# Mutating a minibinder against a DnaJ-like protein from Natrialbaceae

Target sequence: MSDENTEVTDHIAWPNSFPRTPPAERTSYPGGFQVTRSEAFQNVLEELATWDGITDVQLKSGAEHQTRNPNKPYANASAEDPGVVAYFTKDGEQMAAACDRWDNLRDNAQDLYHFLHETRMQEQ

Starting minibinder: MKYALAVLEDPDGNYLFYEIDDPSEETVEKAKKYIEKVYKNNPEKRKKNIEFLLKIVEELKKKQ

Backbone model:
């Protein structure tokens, strides 16, 4: 019952003090993405695994994540908070990347993947 | 308590952050250098993201 035994899990740990997209302003991604949610999360993970200097990747969302694959939500898990946050260490620095612009997990994860991919290409 | 120092932002509302304990001059300079590295060939994005970074730093210091 003490504080040392508190197991509060925050499935989405939005970066502290950073504002959220107002829920009323969230839409689906225009034109839609042609991937499943599982594929979008996998794309983020594979991009970060490819990026030189990145370690300790944790991909978080507002949905329940799989016990055996903690970086992915269960395929049918719902979430009131559609945001997606990737936490990682890059060249020794603690960093995060996040998107909550869209009204669902798939679109936020896939858009985040594209952002990370373009950032990696520009960094090279 | 960790804070998010946003270093990159794109038009779709994606962000890249450092997780920091305090927005020190050293941390801000490191973030500027990262923006300059990523956007070495894009002066417009470099300028916009440095401006955005400085706005975030100002806001974080006001909350202190």
């Amino acid at each position: 019952m003490s504080d040392e035994n508190t197991e509060v899990t925050d499935h989405i740990a939005w970066p502290n003090s950073f504002p959220r997209t107002p829920p009323a302003e969230r839409t689906s991604y225009p034109g839609g993405f042609q991937v499943t949610r599982s594929e979008a999360f996998q794309n983020v993970l594979e991009e970060l695994a490819t990026w030189d200097g990145i370690t300790d990747v944790q991909l978080k969302s507002g949905a329940e994540h799989q016990t055996r694959n903690p970086n992915k939500p269960y395929a049918n898990a719902s979430a009131e908070d559609p945001g997606v946050v990737a936490y990682f260490t890059k060249d020794g620095e603690q960093m995060a990347a996040a998107c909550d612009r869209w009204d669902n997990l798939r679109d936020n994860a896939q858009d985040l993947y594209h952002f990370l991919h373009e950032t990696r290409m520009q960094e090279q | 308590m960790k804070y998010a120092l946003a270093v990159l932002e794109d038009p779709d509302g994606n962000y890249l952050f450092y997780e920091i304990d305090d927005p020190s001059e050293e941390t801000v300079e490191k973030a500027k250098k990262y923006i300059e590295k990523v956007y070495k060939n894009n002066p417009e994005k470099r300028k916009k993201n440095i401006e955005f970074l400085l706005k975030i730093v100002e806001e974080l210091k006001k909350k202190q």

All structures here are predicted, and every binding outcome is computed from them rather than measured.

## The second strand and its neighbors

Taken alone, the N14I variant may well bind the target less tightly than the template, meaning the best design so far, here the starting one. On the binder's second strand, N14 lies against target C99, D111 and F115 and hydrogen-bonds to D111. Isoleucine keeps these neighbors and adds target L112, but it cannot form the hydrogen bond. In this setting, the extra nonpolar contact apparently does not repay that loss.

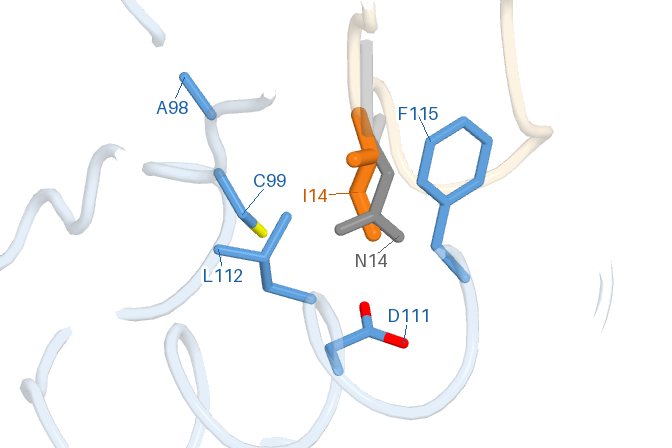
N14I beside target C99, D111, L112 and F115, with the old side chain in gray, the new one in orange and target residues in blue. Only one of the repeated predictions is pictured each time, with dashes for its possible hydrogen bonds; the discussion ignores those that don't recur across predictions.

With K30E introduced, the predicted affinity falls sharply. K30, on the binder's first helix, forms a salt bridge with target E93, whereas the new glutamate hardly reaches that residue. Binder K40 also loses hydrogen bonds to the backbone of target Q122 and Q124. Replacing an attractive pair of charges with a repulsive one is the likely cause.

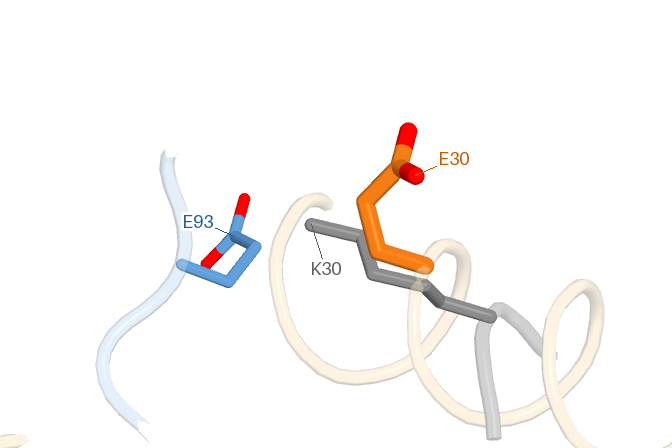
K30E beside target E93.

After F17Y, the predicted affinity is higher, and this design becomes the template. Both rings rest on target P15, F18 and A96, and the binder's second strand keeps its backbone hydrogen bond to A96. Elsewhere, binder Y15 gains target W14 and binder I56 gains target S17, while binder D12 leaves target W102. The added hydroxyl has no evident partner, so the benefit may come from a subtle change in seating.

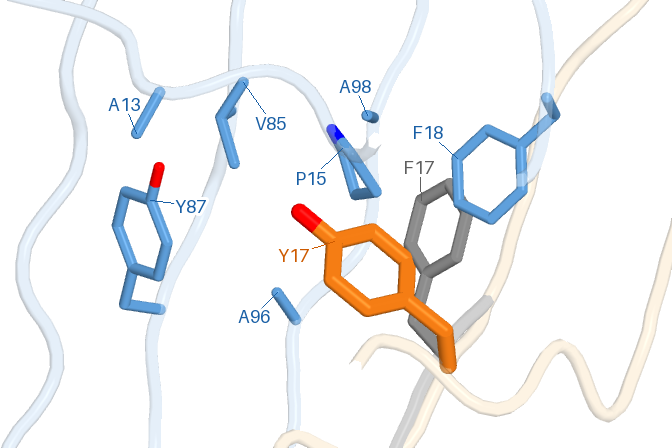
F17Y with target P15, F18, A96 and nearby residues.

In our computational screen, L16I is predicted to weaken binding greatly. Binder L16 sits between a target strand and helix, touching M95, A97 and F115. Isoleucine gives up M95 and reaches L116 and T119, while binder L8 loses target F115 and binder A4 loses target P15. Isoleucine branches closer to the backbone than leucine, and that shape may disturb the surrounding packing in this template.

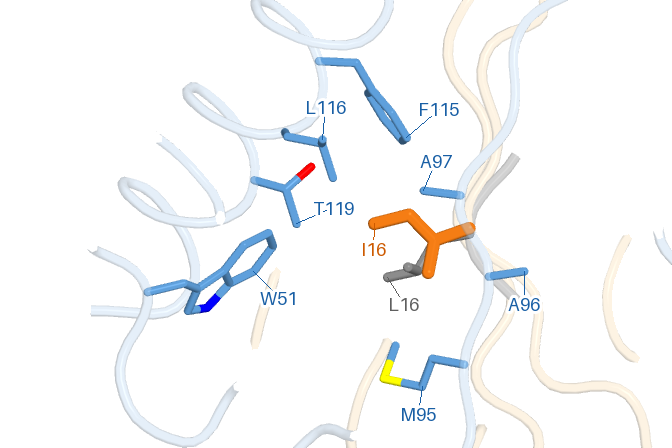
L16I among target M95, A97, F115, L116 and T119.

As long as L8M is the only mutation, the binder is expected to track the template closely. On the binder's first strand, methionine covers target F115 and T119 just as leucine does, though binder A4 slips off target F18. A flexible nonpolar chain of similar size seems an even exchange, and the template keeps L8.

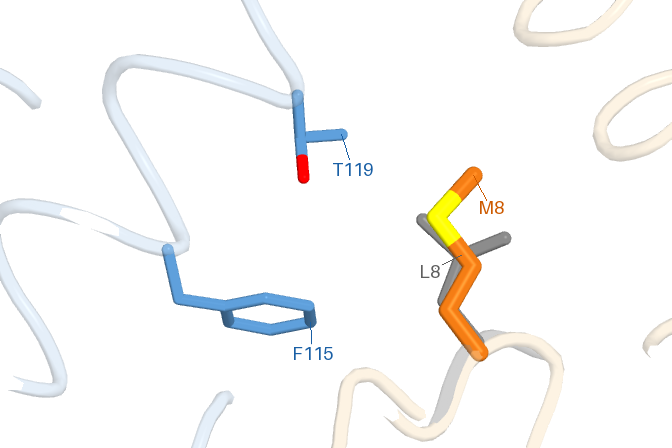
L8M against target F115 and T119.

## The target's edge strand and helical face

Taken together, Y18W, E19M and Y34F may well make the binder hold the target far less tightly than the template does. Binder W18 keeps the tyrosine's contacts with target E93 and M95, and binder M19 adds M95 to the glutamate's contacts with target Y87 and Q94. On the first helix, F34 trades target K90 and E123 for M95 and lacks the hydroxyl that bonded to E123. That missing bond is a plausible cost, but the three effects cannot be separated.

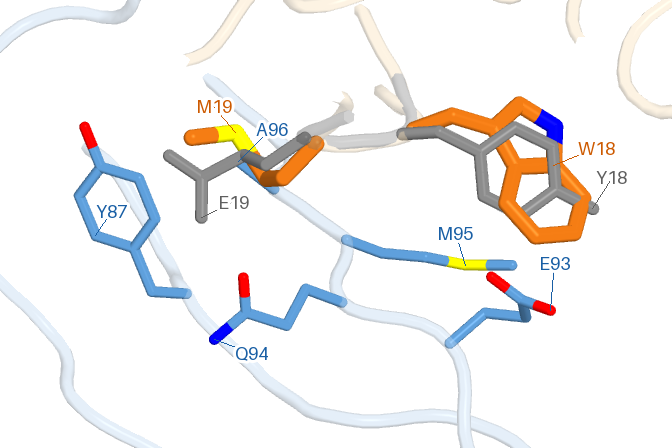
E19M and Y18W near target Y87, E93, Q94 and M95.

With E19R introduced, the modelled affinity drops steeply. Binder E19 lies against target Y87 and Q94 and pairs with Q94 through its backbone. Arginine only grazes target F18 and Q94, the backbone bond disappears, and the whole binder shifts. The long, positive side chain seems to fit poorly at this end of the strand pairing.

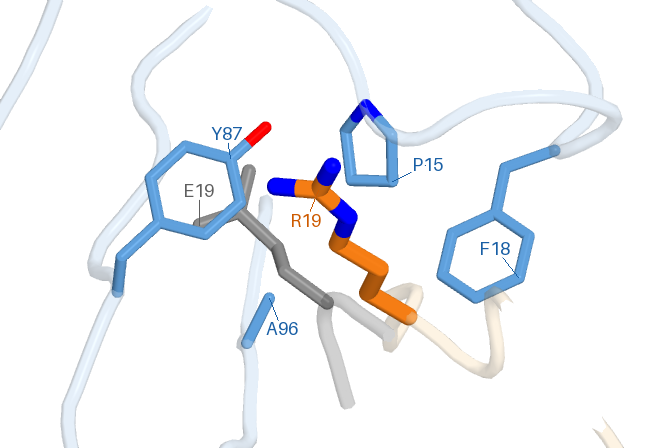
E19R near target F18, Y87 and A96, with the old binder laid onto the new pose.

After Y18P, the predicted affinity is much lower, and the model cannot place the binder reliably. Binder Y18 covers target E93 and M95, between two binder residues that make backbone bonds to the target. Proline removes the aromatic ring, lacks an amide hydrogen and restricts the backbone, so it probably distorts the pairing strand.

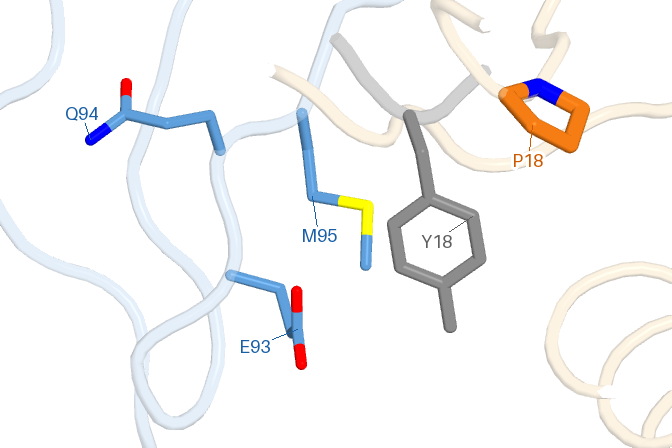
Y18P beside target E93, Q94 and M95.

In our computational screen, the combination of N14G, Y18W, Y34K and K40R is predicted to weaken binding severely. No dependable pose emerges, so only the old contacts can guide us. Glycine removes the side chain that meets target C99 and F115, and lysine replaces the ring that meets target K90 and E123. The other mutations enlarge binder residues facing target M95 and the backbone of Q122 and Q124. Any of them could contribute.

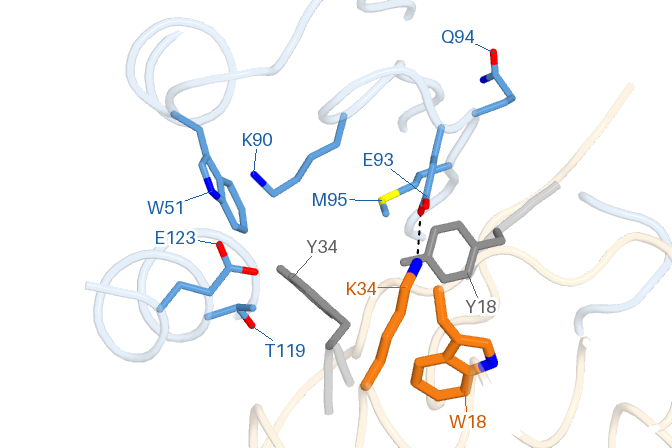
Y34K and Y18W with target K90, E93, M95 and E123.

As long as N14I, L16I, E19I and K63E are included together, the binder is expected to outbind the template, and all four are carried forward. Binder I14 adds target D111 and L112 to its contacts, and binder I16 exchanges target M95 for T119. Binder I19 picks up M95 while keeping target Y87 and the backbone bond to Q94. Position 63, on the second helix, only brushes the target before and after.

N14I and L16I each lowered predicted affinity alone, although N14I was tried on an earlier template. Perhaps I19 covers the M95 surface that I16 vacates, and three strand-favoring isoleucines pack well as a set. No design isolates E19I or K63E, so the credit belongs to the combination.

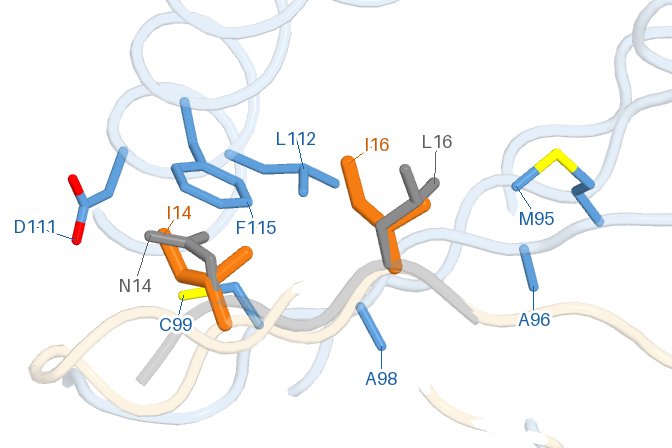
L16I and N14I with target M95, C99, D111, L112 and F115.

## The aromatic contacts

Taken as a set, K2Y, Y17F and V38K may well leave the binder much weaker than the template, and its position on the target becomes uncertain. Binder K2 had a backbone hydrogen bond to target D3. Y17F undoes the earlier favorable mutation, while V38K puts a charge where valine met target T119. Since F17 allowed a defined pose in the starting design, the reversion alone seems unlikely to explain so large a change.

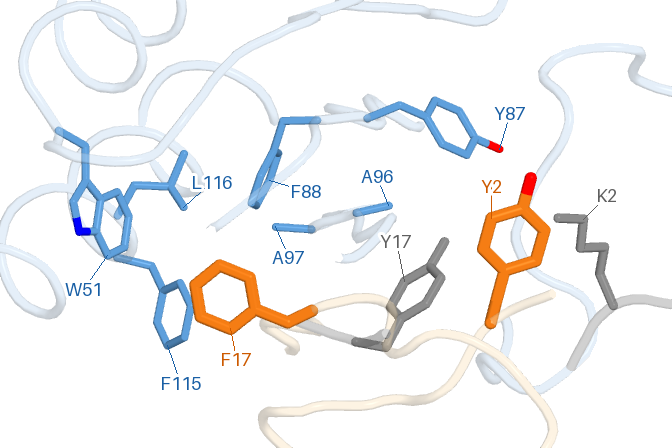
Y17F and K2Y, shown with target residues including Y87, A96 and F115.

With D12Y, I14W and Y15E introduced, the computed affinity falls a long way, and no convincing complex forms. D12Y removes a negative charge near target D111, which might seem helpful. However, tryptophan may crowd the site that binder I14 fills among target C99, L112 and F115, and glutamate replaces the ring that met target W14 and F18.

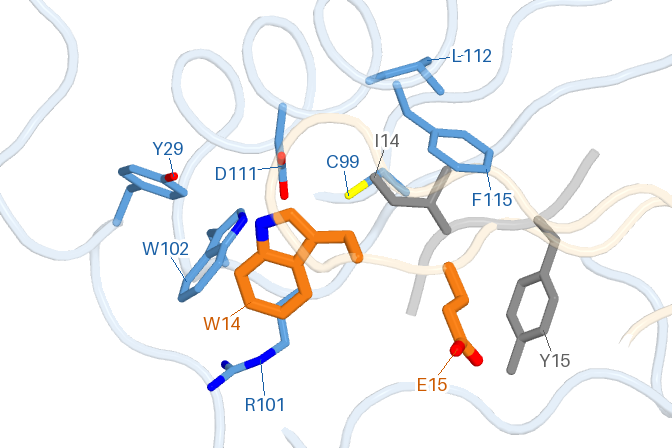
I14W and Y15E near target C99, D111, L112 and F115, overlaid on the template's pose.

After Y3F, Y17I and Y34L, the predicted affinity is far lower, with no trustworthy pose. Binder Y3 scarcely meets the target, so the other two mutations are likelier causes. Y17I removes the flat ring lying on target P15 and F18, and Y34L removes both the ring against target K90 and the hydroxyl bonded to target E123.

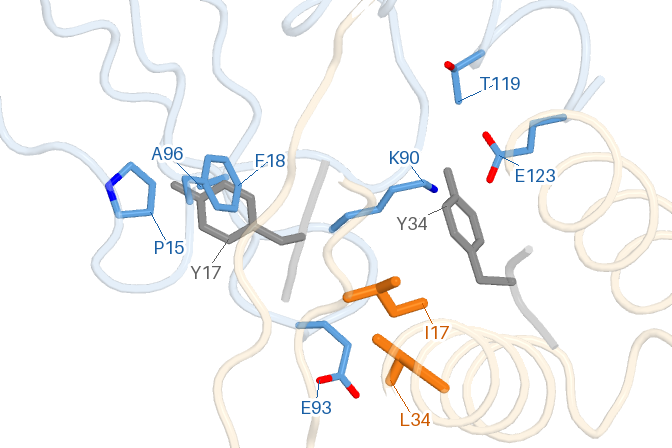
Y17I and Y34L with target P15, F18, K90 and E123.

## The binder's hairpin and the surrounding surface

In our computational screen, L8F is predicted to weaken binding substantially. Binder L8 touches target F115 and T119, but phenylalanine keeps only F115. Farther away, binder A4 loses target F18, binder I19 loses target Y87, and binder K40 loses its bond to target Q122. In this template, the larger, stiffer ring may nudge the binder out of place.

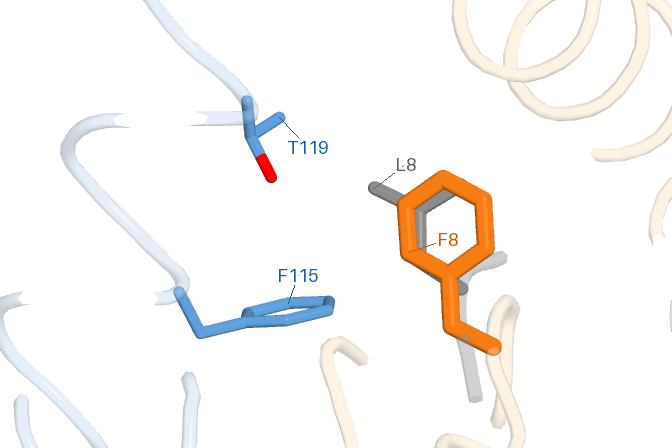
L8F beside target F115 and T119.

As long as L8F, D10G and K32I come together, the binder is expected to outbind the template, and this design takes its place. Binder F8 now reaches both target F115 and T119. Glycine largely gives up the contact that binder D10 made with F115, while binder P11 moves onto F115 and binder D12 gains target R101 and W102. Position 32, on the first helix, has no stable target contact in either form.

Because L8F alone was unfavorable, one or both companions must matter to the prediction. Glycine may give the ring room and let the hairpin settle, though an indirect effect of K32I cannot be excluded.

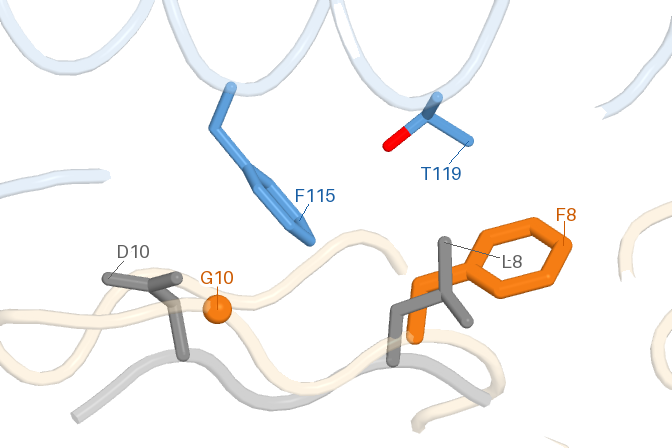
L8F and D10G beside target F115 and T119.

Taken together, I14T, Y15E and Y17A may well leave the binder gripping far less tightly than the template, and the model finds no reliable placement. Threonine is smaller and more polar than the isoleucine against target L112 and F115, and the other mutations strip both tyrosine rings from target F18. The backbone could in principle still pair, which suggests that pairing needs support from side-chain packing.

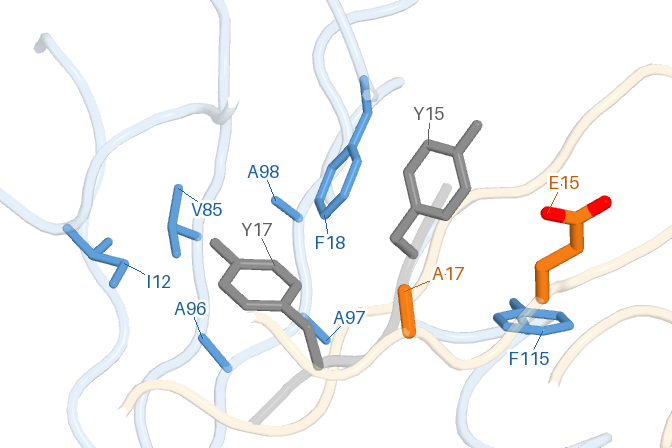
Y17A and Y15E near target F18, A96 and A98, overlaid on the template's pose.

With P11A, I16F and K30A introduced, the predicted affinity plunges and the pose is left unresolved. P11A removes the proline resting on target F115, and K30A removes the salt bridge to target E93. Phenylalanine may also be too bulky for the space binder I16 fills among target A97, F115, L116 and T119. Their individual shares are unknown.

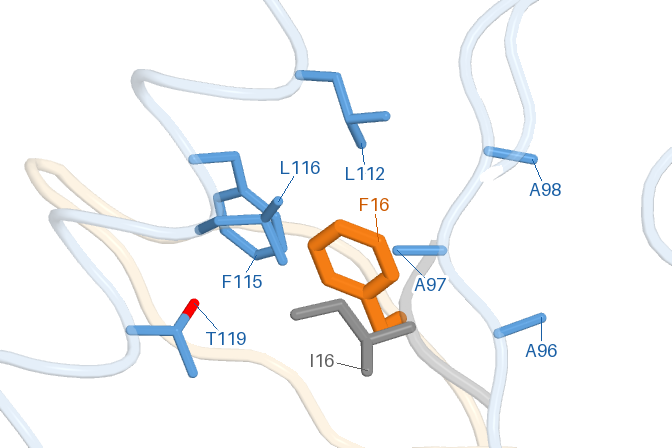
I16F among target A97, F115, L116 and T119, overlaid on the template's pose.

After K2T, A4S, I14L and K40M, the computed affinity is much lower, and the binder has no well-defined position. Binder K2 had only a glancing contact. Serine adds polarity where binder A4 meets target P15 and F18, leucine changes the shape presented to target L112 and F115, and methionine replaces the lysine bonded to the backbone of target E123 and Q124. These modest changes may add up, or one may dominate.

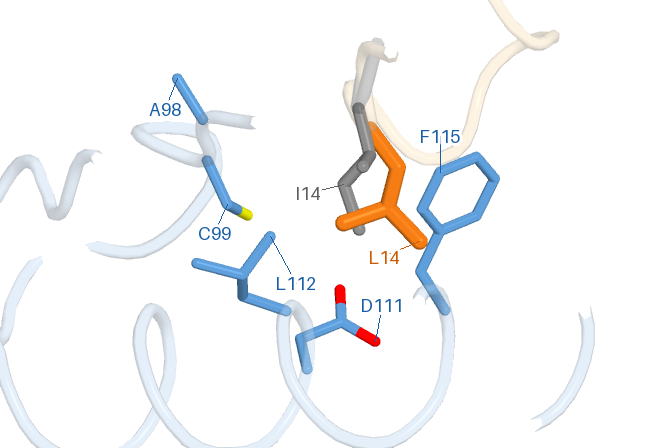
I14L beside target C99, D111, L112 and F115.

In our computational screen, the combination of A4I, D12G and Y17Q is predicted to weaken binding drastically, again without a credible pose. Isoleucine may crowd target P15 and F18, glycine removes the side chain that meets target R101 and W102, and glutamine replaces the ring on target F18 and A96. The result fits a preference for an aromatic residue at binder position 17 without proving it.

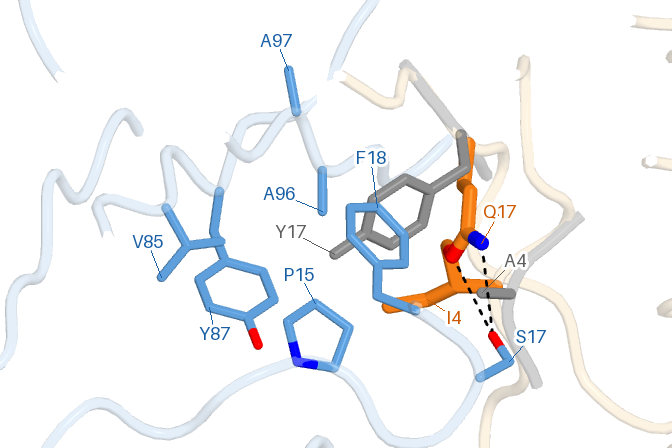
Y17Q and A4I with target P15, F18 and A96.

## The complete interface

The best design overall is the template made by adding L8F, D10G and K32I, which also carries F17Y, N14I, L16I, E19I and K63E. It is predicted to bind far more strongly than the starting design, and its interface is modelled with confidence.

Final sequence: MKYALAVFEGPDGIYIYYIIDDPSEETVEKAIKYIEKVYKNNPEKRKKNIEFLLKIVEELKKEQ

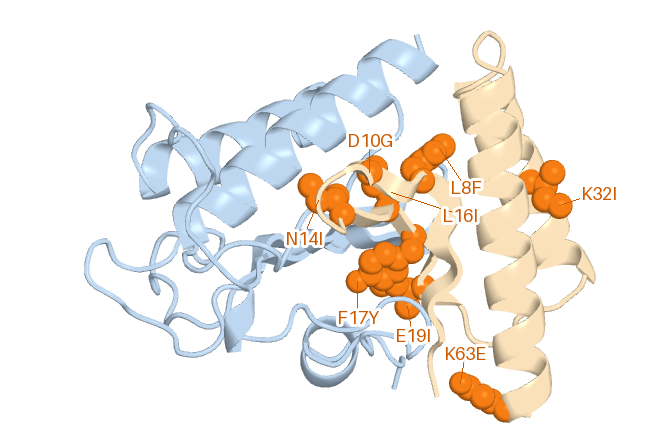
The whole final complex, with the target in pale blue, the binder in pale orange and side chains that differ from the start as orange spheres.

The predictions favor a binder strand whose positions 15, 17 and 19 pair with the backbone of target A98, A96 and Q94. Nonpolar side chains flank this pairing. Isoleucines at binder positions 14, 16 and 19, favorable when introduced as a group with K63E, cover target L112, F115, L116, Y87 and M95. Binder A4, Y15 and Y17 gather around target F18, with tyrosine preferred over phenylalanine at 17. Binder F8 and P11 cover target F115, though F8 is favored only in the company of G10 and I32.

At the rim, the predictions favor keeping binder K30 opposite target E93, the Y34 hydroxyl toward target E123, and K40 near the target's final residues. Of these, only K30 is tested by a single mutation.

They argue against a negative charge at binder position 30, proline at 18 and arginine at 19. Less directly, they disfavor removing the rings at 15 and 17 or placing large aromatics at 14 and 16. Above all, they favor choosing neighboring side chains together, since a mutation that lowers predicted affinity alone can belong to a combination that raises it.